User: I have an antibody Fv against a winged helix-turn-helix domain-containing protein from Bacteroidaceae, and I want to know what makes it better or worse. HC is the heavy chain, LC the light chain, each numbered sequentially.
Target: MTLHEAMIEVLKEKKSPMTTKEIAEQLNQNKLYEKKDKSPIKASQIQIRAYNYKHLFVMEGNNISLKSN
Starting antibody, VH being HC and VL being LC: VH: QVQLQQPGSELVRPGASVKLSCKASGYFFNSDEIHWVKQRPGQGLEWIGNIDTDDDEINYNEKFKRKATLTVDTSSNTAYMELSSLTSEDSAVYFCTVTLLFYWGQGTSVTVSS VL: DVVMTQTPLSLPVSLGDQASISCRSSQSFRKSILSLFLHWYLQKPGQSPKLLIYKVSERYSGVPDRFSGSGSGTDFTLKISRVEAEDLGVYFCSQSRSSRVTFGGGTKLEIK

Predicted structure:
């Protein structure tokens, strides 16, 4: 599962916006996505992935939600 | 504006290797997947593989696993694909594409000629 | 891997006609994020593919509203309500689920 796919799954389950920190904490707990070296996922990685993938995510400050159709 | 710069063409000999570059700008290169795609003249698109800049995880199409080697240099915002042991079958246009195939380079035309 | 089967291979039209292009996947995209990764492209000679439709039905920025996408499960369709000369070229569908990409074989939209 890719980082952006795991972000989508977490946001779909929550059904509301989450902060970059909350998403990183959830991914570190549920292990839907893991780095090859097993290091913790940081909120900054979540922020950059969401910023680059604007067709999937809406960012308002540190809050991330799924882009609605 | 996301832009991907690729060299226009490469002329190479059979049996040699070539390293193709894809320089990105207009977004944050250090958290994305960079995909590479082959298109032979008059033919469709073949996915070669990708590299994730967040964790350096690489996925290859099995067909290209012994042909292509994917790397990135995040300090220069550049992705590379090295093609080894070139034959006429490797003559094609090679695209890089990012952000779930939203943005595409213009492609590098590789000609393998004796 | 997911196989994307695209039909027709060639679609001759007159300007002003409606055009319809089909893409079938070997795996269902019903209840999942997987439909988020089904896209349509137009490629003109000597150019790279250009994104038209993403997430099955969303028009990319600058794409005219005569283009529409639809579908679910294994069946997806791109429609052009009134073909214009700038629409001619080869159309591809793609899927990029789980970092693995497959493309449809392409449909050449050309003048009769």
């Amino acid at each position: 599962m890719t980082l952006h796919e795991a972000m989508i799954e977490v946001l779909k389950e929550k059904k509301s916006p989450m902060t970059t920190k909350e998403i990183a904490e959830q991914l570190n707990q549920n292990k839907l996505y893991e780095k090859k070296d097993k290091s913790p996922i940081k909120a900054s990685q979540i922020q950059i992935r969401a910023y680059n993938y604007k067709h999937l995510f809406v960012m308002e400050g540190n809050n991330i939600s799924l882009k609605s159709n | 504006q996301v832009q991907l710069q690729q060299p226009g063409s490469e002329l190479v000999r059979p049996g040699a290797s070539v390293k193709l570059s894809c320089k990105a700008s207009g977004y944050f290169f250090n958290s994305d997947e960079i995909h590479w795609v082959k298109q032979r003249p008059g033919q469709g698109l073949e996915w070669i593989g990708n590299i994730d800049t967040d964790d350096d995880e690489i996925n290859y199409n099995e067909k290209f696993k012994r042909k292509a080697t994917l790397t990135v240099d995040t300090s220069s915002n550049t992705a590379y694909m090295e093609l080894s042991s070139l034959t006429s079958e490797d003559s094609a246009v090679y695209f890089c594409t990012v952000t779930l195939l939203f943005y595409w380079g213009q492609g590098t035309s590789v000609t393998v000629s004796s | 891997d997911v196989v994307m089967t695209q039909t027709p291979l060639s679609l001759p039209v007159s300007l002003g006609d409606q055009a319809s292009i089909s893409c079938r996947s070997s795996q269902s995209f019903r209840k999942s994020i997987l439909s988020l990764f089904l896209h349509w492209y137009l490629q003109k000679p000597g150019q790279s593919p250009k994104l038209l439709i993403y997430k099955v039905s969303e028009r990319y920025s600058g794409v005219p509203d005569r283009f529409s996408g639809s579908g679910s499960g294994t069946d997806f369709t791109l429609k052009i309500s009134r073909v214009e000369a700038e629409d001619l070229g080869v159309y591809f569908c793609s899927q990029s689920r789980s970092s693995r990409v497959t493309f449809g074989g392409g449909t050449k939209l050309e003048i009769k």
What does the antibody hold on to?

Expert: Every structure, gain, loss and tie we discuss is a computed estimate, not a measurement. In the model, HC covers the target's Gln45 to Asn52 stretch and the loop around Tyr53 and His55. HC Asp52 and HC Asp54 both form salt bridges with the target's Arg49, while HC Phe28 packs against its Ile48 and Tyr51. LC leans on the helix carrying the target's His4, Glu5 and Ile8, mainly through LC Leu36 and LC Phe37. A swap is kept only if the mutant is predicted to beat the best design so far.

User: LC Tyr54 is a framework residue resting on the target's His55. Does LC Tyr54Ala leave binding intact?

Expert: Yes, predicted binding is essentially untouched. Alanine is too small to keep the tyrosine's contact with the target's His55, and no steady contact replaces it. That contact probably contributes little here.

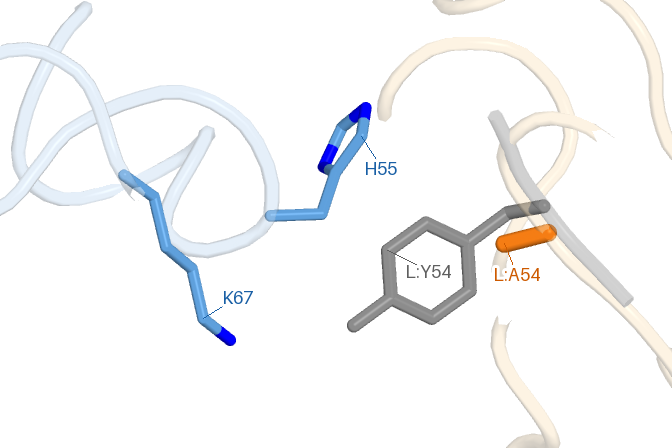
LC Tyr54Ala near the target's His55 and Lys67, with the old side chain gray, the new one orange and the target's residues blue. The close-ups each come from a single predicted structure, whose polar contacts are dashed; a bond that most other predictions lack is treated as absent in the text.

User: Next, a triple mutant: HC Phe28Lys in CDR-H1, HC Thr99Ile in CDR-H3 and LC Phe37Val in CDR-L1. If the best design so far acquires all three, which direction does binding move?

Expert: Probably nowhere; the prediction stays flat. HC Lys28 still packs on the target's Ile48 and Tyr51 and keeps its backbone hydrogen bond to Asn52. HC Ile99 touches Asn52 as well as Tyr53, but LC Val37 loses the target's His4 and Glu5, perhaps because it is smaller than phenylalanine. Gains and losses may cancel, though the group can't show that.

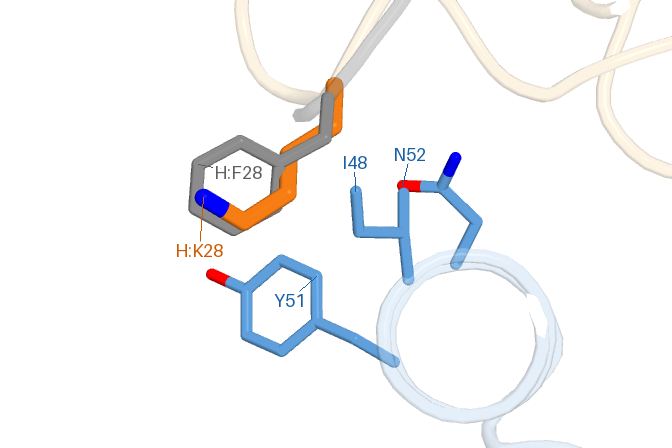
HC Phe28Lys beside the target's Ile48, Tyr51 and Asn52.

User: What about HC Tyr27Gln and HC Glu33Gly in CDR-H1 with LC Leu36Ile in CDR-L1? Is that mutant predicted to bind the target more strongly?

Expert: No, it appears to bind far more weakly. Originally, HC Tyr27 packs on the target's Asn52, HC Glu33 on His4 and LC Leu36 on Ile8. In the mutant, none of the three is placed with confidence, so the new contacts can't be read and the blame can't be divided.

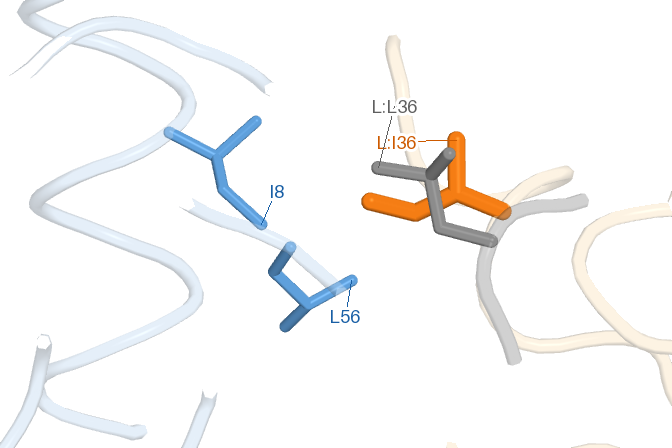
LC Leu36Ile beside the target's Ile8 and Leu56.

User: Now three LC swaps: Phe37His in CDR-L1, Glu58Arg in CDR-L2 and Ser98Gly in CDR-L3. How do they affect the thermodynamic favourability of binding?

Expert: It is predicted to go down. LC His37 keeps the target's Glu5 but loses His4. LC Arg58 gains a hydrogen bond to the backbone of Ser68 and packs on Asn69, where LC Glu58 made only slight contact. LC Gly98 keeps the backbone hydrogen bond to Glu5. The smaller, more polar ring at LC 37 may be the cost, but nothing isolates it.

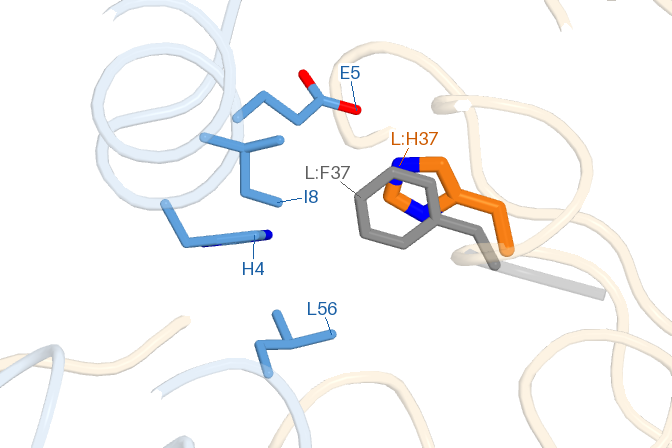
LC Phe37His beside the target's His4, Glu5, Ile8 and Leu56.

User: LC Arg97, in CDR-L3, sits loosely near the target's Glu5. Does LC Arg97Lys leave binding intact?

Expert: Yes, the prediction hardly moves. Lysine is also positively charged and makes the same marginal contact with the target's Glu5, so little of substance seems to change.

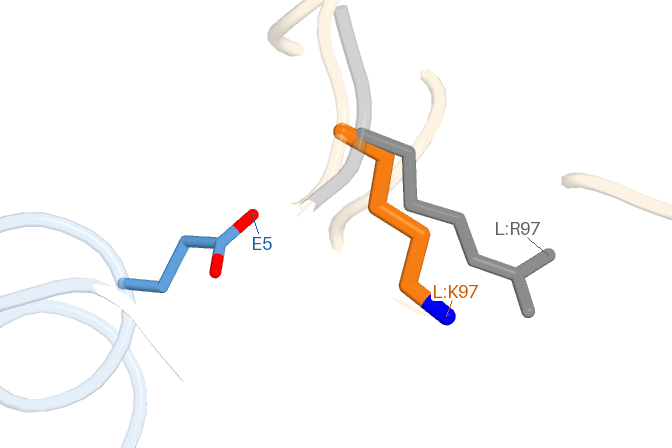
LC Arg97Lys beside the target's Glu5.

User: LC Ile33, in CDR-L1, grazes the target's Glu9 and Lys12. If the best design so far acquires LC Ile33Phe, which way does binding move?

Expert: Probably nowhere; it is expected to stay level. The larger phenylalanine packs on the target's Glu5 and Ile8 instead. That looks like a fuller contact, yet it brings no predicted gain, and the contacts don't say why.

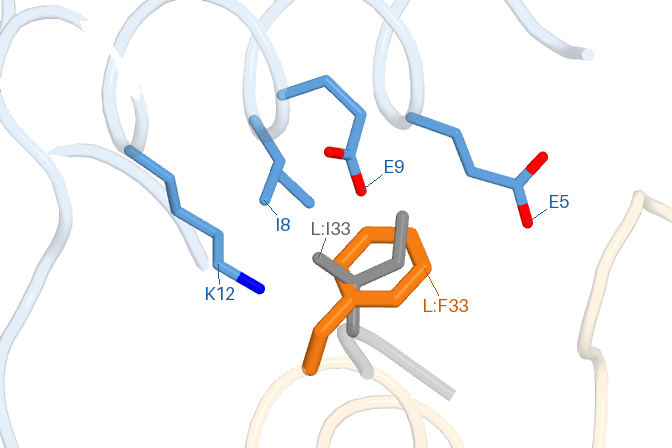
LC Ile33Phe beside the target's Glu5, Ile8, Glu9 and Lys12.

User: Consider HC Ser31Pro in CDR-H1 with LC Phe37Tyr in CDR-L1 and LC Glu58Met in CDR-L2. Is this mutant predicted to bind more strongly?

Expert: No, it appears to bind much more weakly. HC Ser31 starts with backbone hydrogen bonds to the target's Arg49 and Asn52, a further hydrogen bond to Arg49, and packing on Ile48. Proline has no backbone NH to offer and no hydroxyl, so it is a plausible culprit. Still, all three new residues are modelled without confidence, and the swaps came together.

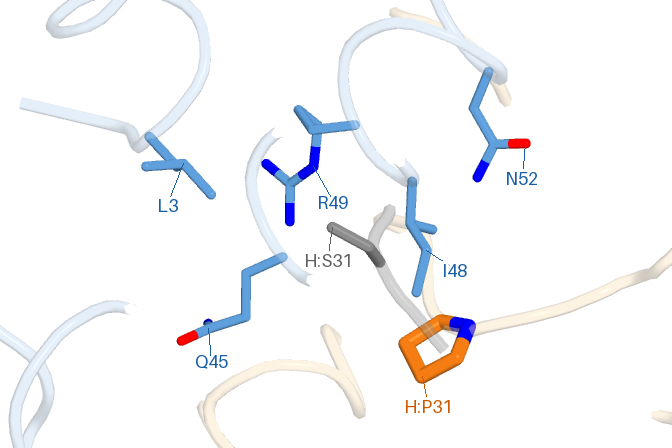
HC Ser31Pro near the target's Leu3, Gln45, Ile48, Arg49 and Asn52.

User: HC Asp54, in CDR-H2, hydrogen-bonds to the target's Gln45 and pairs with Arg49. How does HC Asp54Leu affect the favourability of binding?

Expert: It is predicted to go up by a large margin, so the best design so far now carries HC Leu54. The leucine gives up the salt bridge and hydrogen bond but still packs on the target's Gln45. Next to it, HC Asp55 gains packing on Lys36 and a hydrogen bond to that residue's backbone. With HC Asp52 still paired to Arg49, a second acid there may have been redundant.

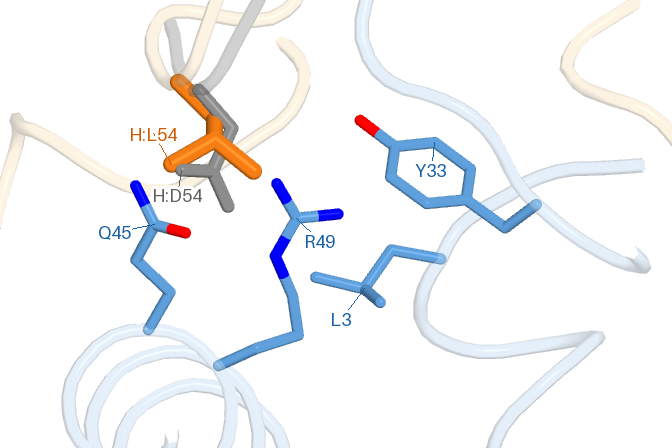
HC Asp54Leu near the target's Leu3, Tyr33, Gln45 and Arg49.

User: And HC Asp52, the CDR-H2 acid still paired with the target's Arg49: does HC Asp52Asn leave binding intact?

Expert: No, it is predicted to impair binding. Asparagine hydrogen-bonds to the target's Tyr33 and Arg49, but it has no charge with which to keep the salt bridge. Losing that charge is the likeliest reason.

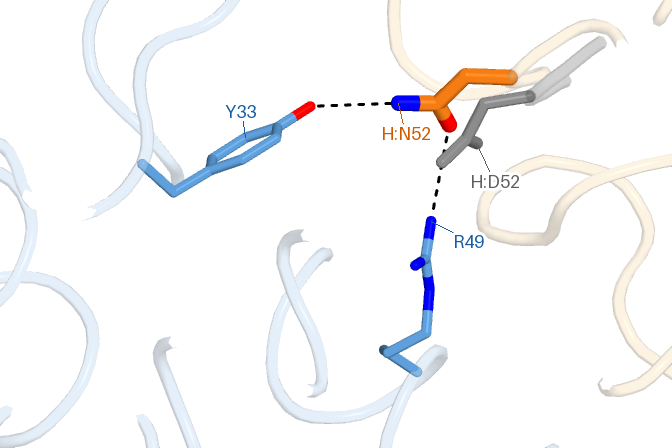
HC Asp52Asn beside the target's Tyr33 and Arg49.

User: Suppose the best design so far acquires HC Leu54Gly in CDR-H2, LC Ser32Glu in CDR-L1 and LC Lys55Ser in CDR-L2. Which direction does binding move?

Expert: Sharply downward, most likely. HC Gly54 has no side chain to pack on the target's Gln45, and HC Asp55 loses its contacts with Lys36. LC Glu32 gives up the hydrogen bond that LC Ser32 made to Lys12, and LC Ser55 loses the one LC Lys55 made to the backbone of His55. Any of these could matter; the group doesn't separate them.

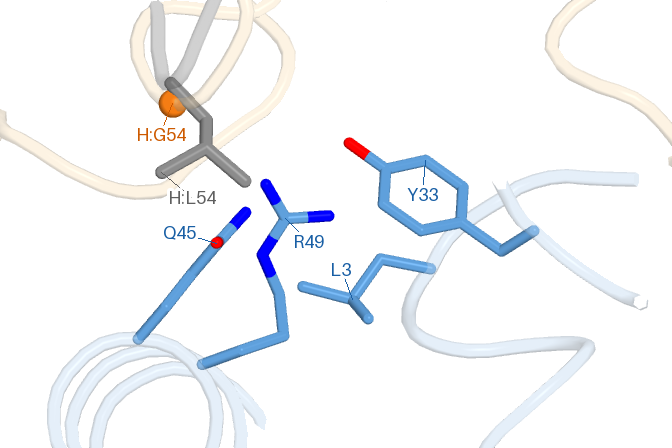
HC Leu54Gly near the target's Leu3, Tyr33, Gln45 and Arg49.

User: Try a larger side chain there: HC Leu54Phe, with HC Asn30Arg in CDR-H1 and LC Tyr54Phe in the framework. Is that mutant predicted to bind more strongly?

Expert: No, it appears to bind more weakly. HC Phe54 spreads over the target's Leu3, Tyr33, Lys35 and Gln45, but HC Asp55 again loses Lys36. HC Arg30 finds no steady contact, while LC Phe54 keeps His55. The bulkier ring may disturb its neighbour, though three swaps together can't prove it.

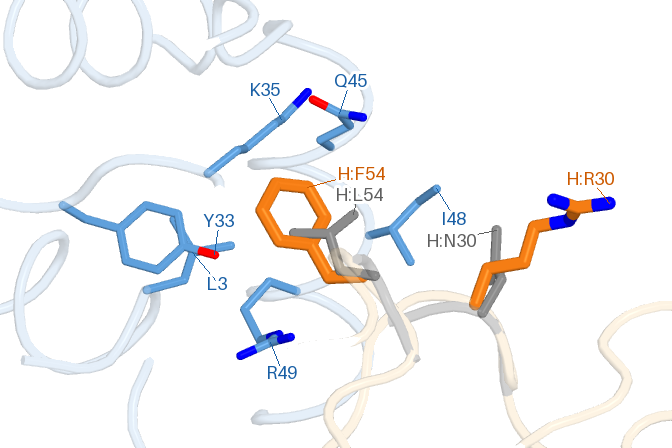
HC Leu54Phe and HC Asn30Arg near the target's Leu3, Tyr33, Lys35, Gln45, Ile48 and Arg49.

User: Then take HC Leu54Trp alone. How is the favourability of binding affected?

Expert: It is predicted to go down. HC Trp54 packs on the target's Gln45 and hydrogen-bonds to it, yet HC Asp55 loses both contacts with Lys36. With no other swap involved, tryptophan itself is the problem here, probably because of its size.

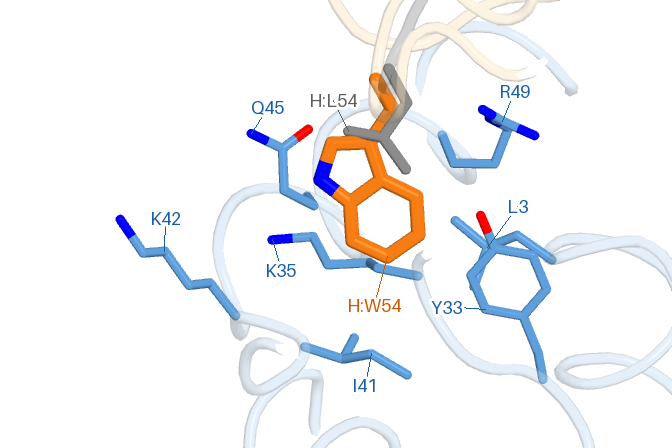
HC Leu54Trp near the target's Leu3, Tyr33, Lys35, Ile41, Lys42, Gln45 and Arg49.

User: Back to HC 52, still aspartate. Does HC Asp52Glu leave binding intact?

Expert: Yes, and it is predicted to improve it, so HC Glu52 joins the best design so far. Glutamate keeps the negative charge and the salt bridge with the target's Arg49. HC Leu100 also gains packing on His55, while HC Glu33 loses His4. The extra length may suit the arginine, but the contacts don't settle it.

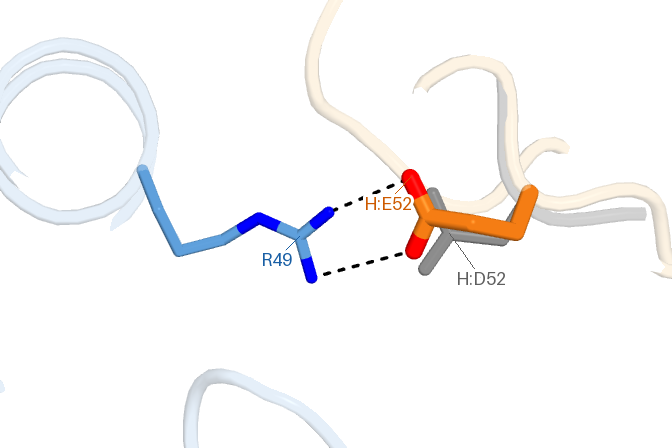
HC Asp52Glu beside the target's Arg49.

User: HC Asp32, in CDR-H1, hydrogen-bonds to the target's Tyr53 and packs on it. If the best design so far acquires HC Asp32Thr, which direction does binding move?

Expert: Probably nowhere; predicted binding stays flat. Threonine only grazes the target's Arg49, Asn52 and Tyr53. Meanwhile HC Ser31 gains a hydrogen bond to the backbone of Gln45 and more contact with Arg49, which may offset the loss.

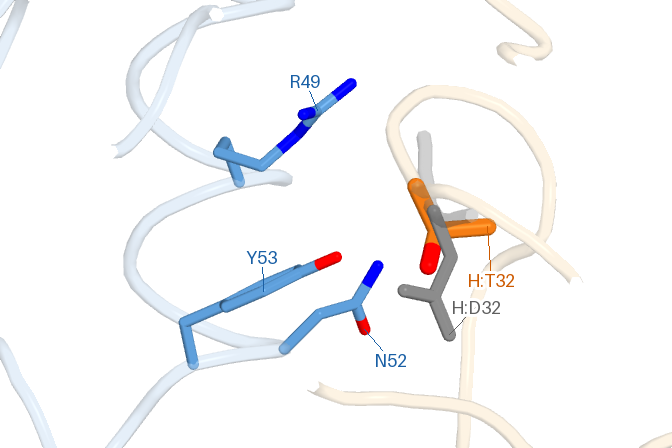
HC Asp32Thr beside the target's Arg49, Asn52 and Tyr53.

User: Now HC Asp32Thr again, with HC Leu100Asp in CDR-H3 and LC Ile33Leu in CDR-L1. Is this mutant predicted to bind more strongly?

Expert: Yes, it appears to bind more strongly, and all three swaps carry forward. HC Asp100 loses the target's His4 but keeps Tyr53 and His55, adding a hydrogen bond to His55. That polar partner may favour an acid over leucine. LC Leu33 still packs on Ile8, though no longer on Glu9. As HC Asp32Thr alone was flat, the gain likely needs at least one of the other two, but which is unresolved.

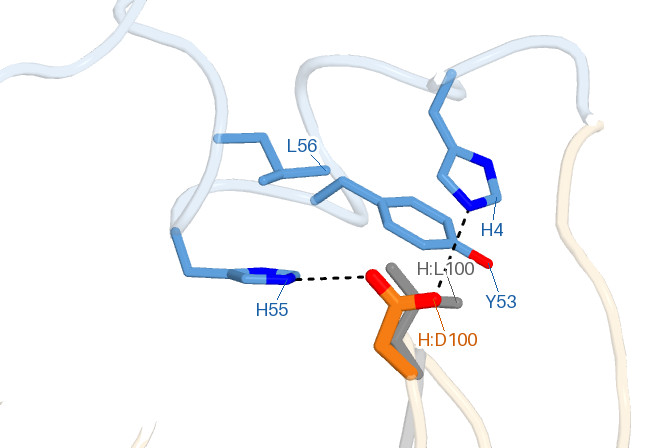
HC Leu100Asp near the target's His4, Tyr53, His55 and Leu56.

User: Last, HC Asp55Glu in CDR-H2, LC Phe37Tyr in CDR-L1 and LC Lys55Leu in CDR-L2. How do they affect the favourability of binding?

Expert: It is predicted to go down steeply. HC Glu55 keeps the target's Lys35 and the hydrogen bond to the backbone of Lys36, but no longer packs on Lys36. LC Tyr37 loses His4. LC Leu55 cannot replace lysine's hydrogen bond to the backbone of His55, since its side chain is nonpolar. That may hurt, but the shares can't be assigned.

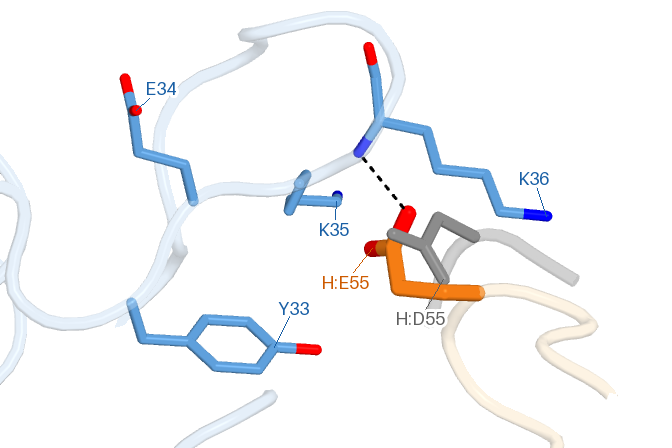
HC Asp55Glu beside the target's Tyr33, Glu34, Lys35 and Lys36.

User: So which design comes out on top?

Expert: The one carrying HC Asp32Thr, HC Asp52Glu, HC Asp54Leu, HC Leu100Asp and LC Ile33Leu. It is predicted to bind far more strongly than the start, with a confidently modelled interface.
Final antibody: VH: QVQLQQPGSELVRPGASVKLSCKASGYFFNSTEIHWVKQRPGQGLEWIGNIETLDDEINYNEKFKRKATLTVDTSSNTAYMELSSLTSEDSAVYFCTVTDLFYWGQGTSVTVSS VL: DVVMTQTPLSLPVSLGDQASISCRSSQSFRKSLLSLFLHWYLQKPGQSPKLLIYKVSERYSGVPDRFSGSGSGTDFTLKISRVEAEDLGVYFCSQSRSSRVTFGGGTKLEIK

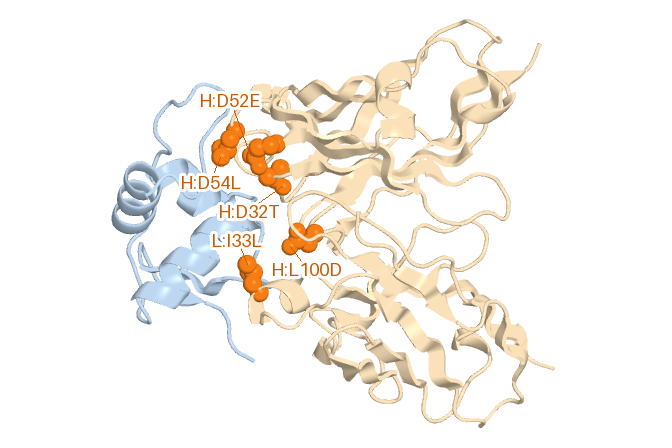
The whole final complex, with the target pale blue, the antibody pale orange and the changed side chains as orange spheres.

User: What does this target want from a binder?

Expert: The predictions favor one well-placed acid facing the target's Arg49. At HC 52, glutamate beats aspartate, and uncharged asparagine is worse. At HC 54 they favor a mid-sized nonpolar side chain: leucine beats aspartate, and tryptophan alone is worse. Phenylalanine and glycine also sit in weaker mutants, though with other swaps. All three replacements for that leucine cost HC Asp55 its hold on Lys36, a contact worth protecting.

Elsewhere the lessons are softer. An acid at HC 100, near the target's His55, is promising but was never tested alone. LC Lys55 looks worth keeping, as serine and leucine both lose its hydrogen bond and both appear in much weaker groups. Phenylalanine is the safest choice at LC 37: histidine and tyrosine appear only in weaker groups, while valine sits in a flat one. Avoid proline at HC 31, and be wary of changing HC Tyr27, HC Glu33 or LC Leu36, though no single swap confirms these.

Some positions look forgiving: HC Asp32Thr, LC Tyr54Ala, LC Arg97Lys and LC Ile33Phe are each flat alone. More contact is not automatically better, either. HC Phe54 and HC Trp54 both touch the target well, yet their mutants are predicted to be weaker.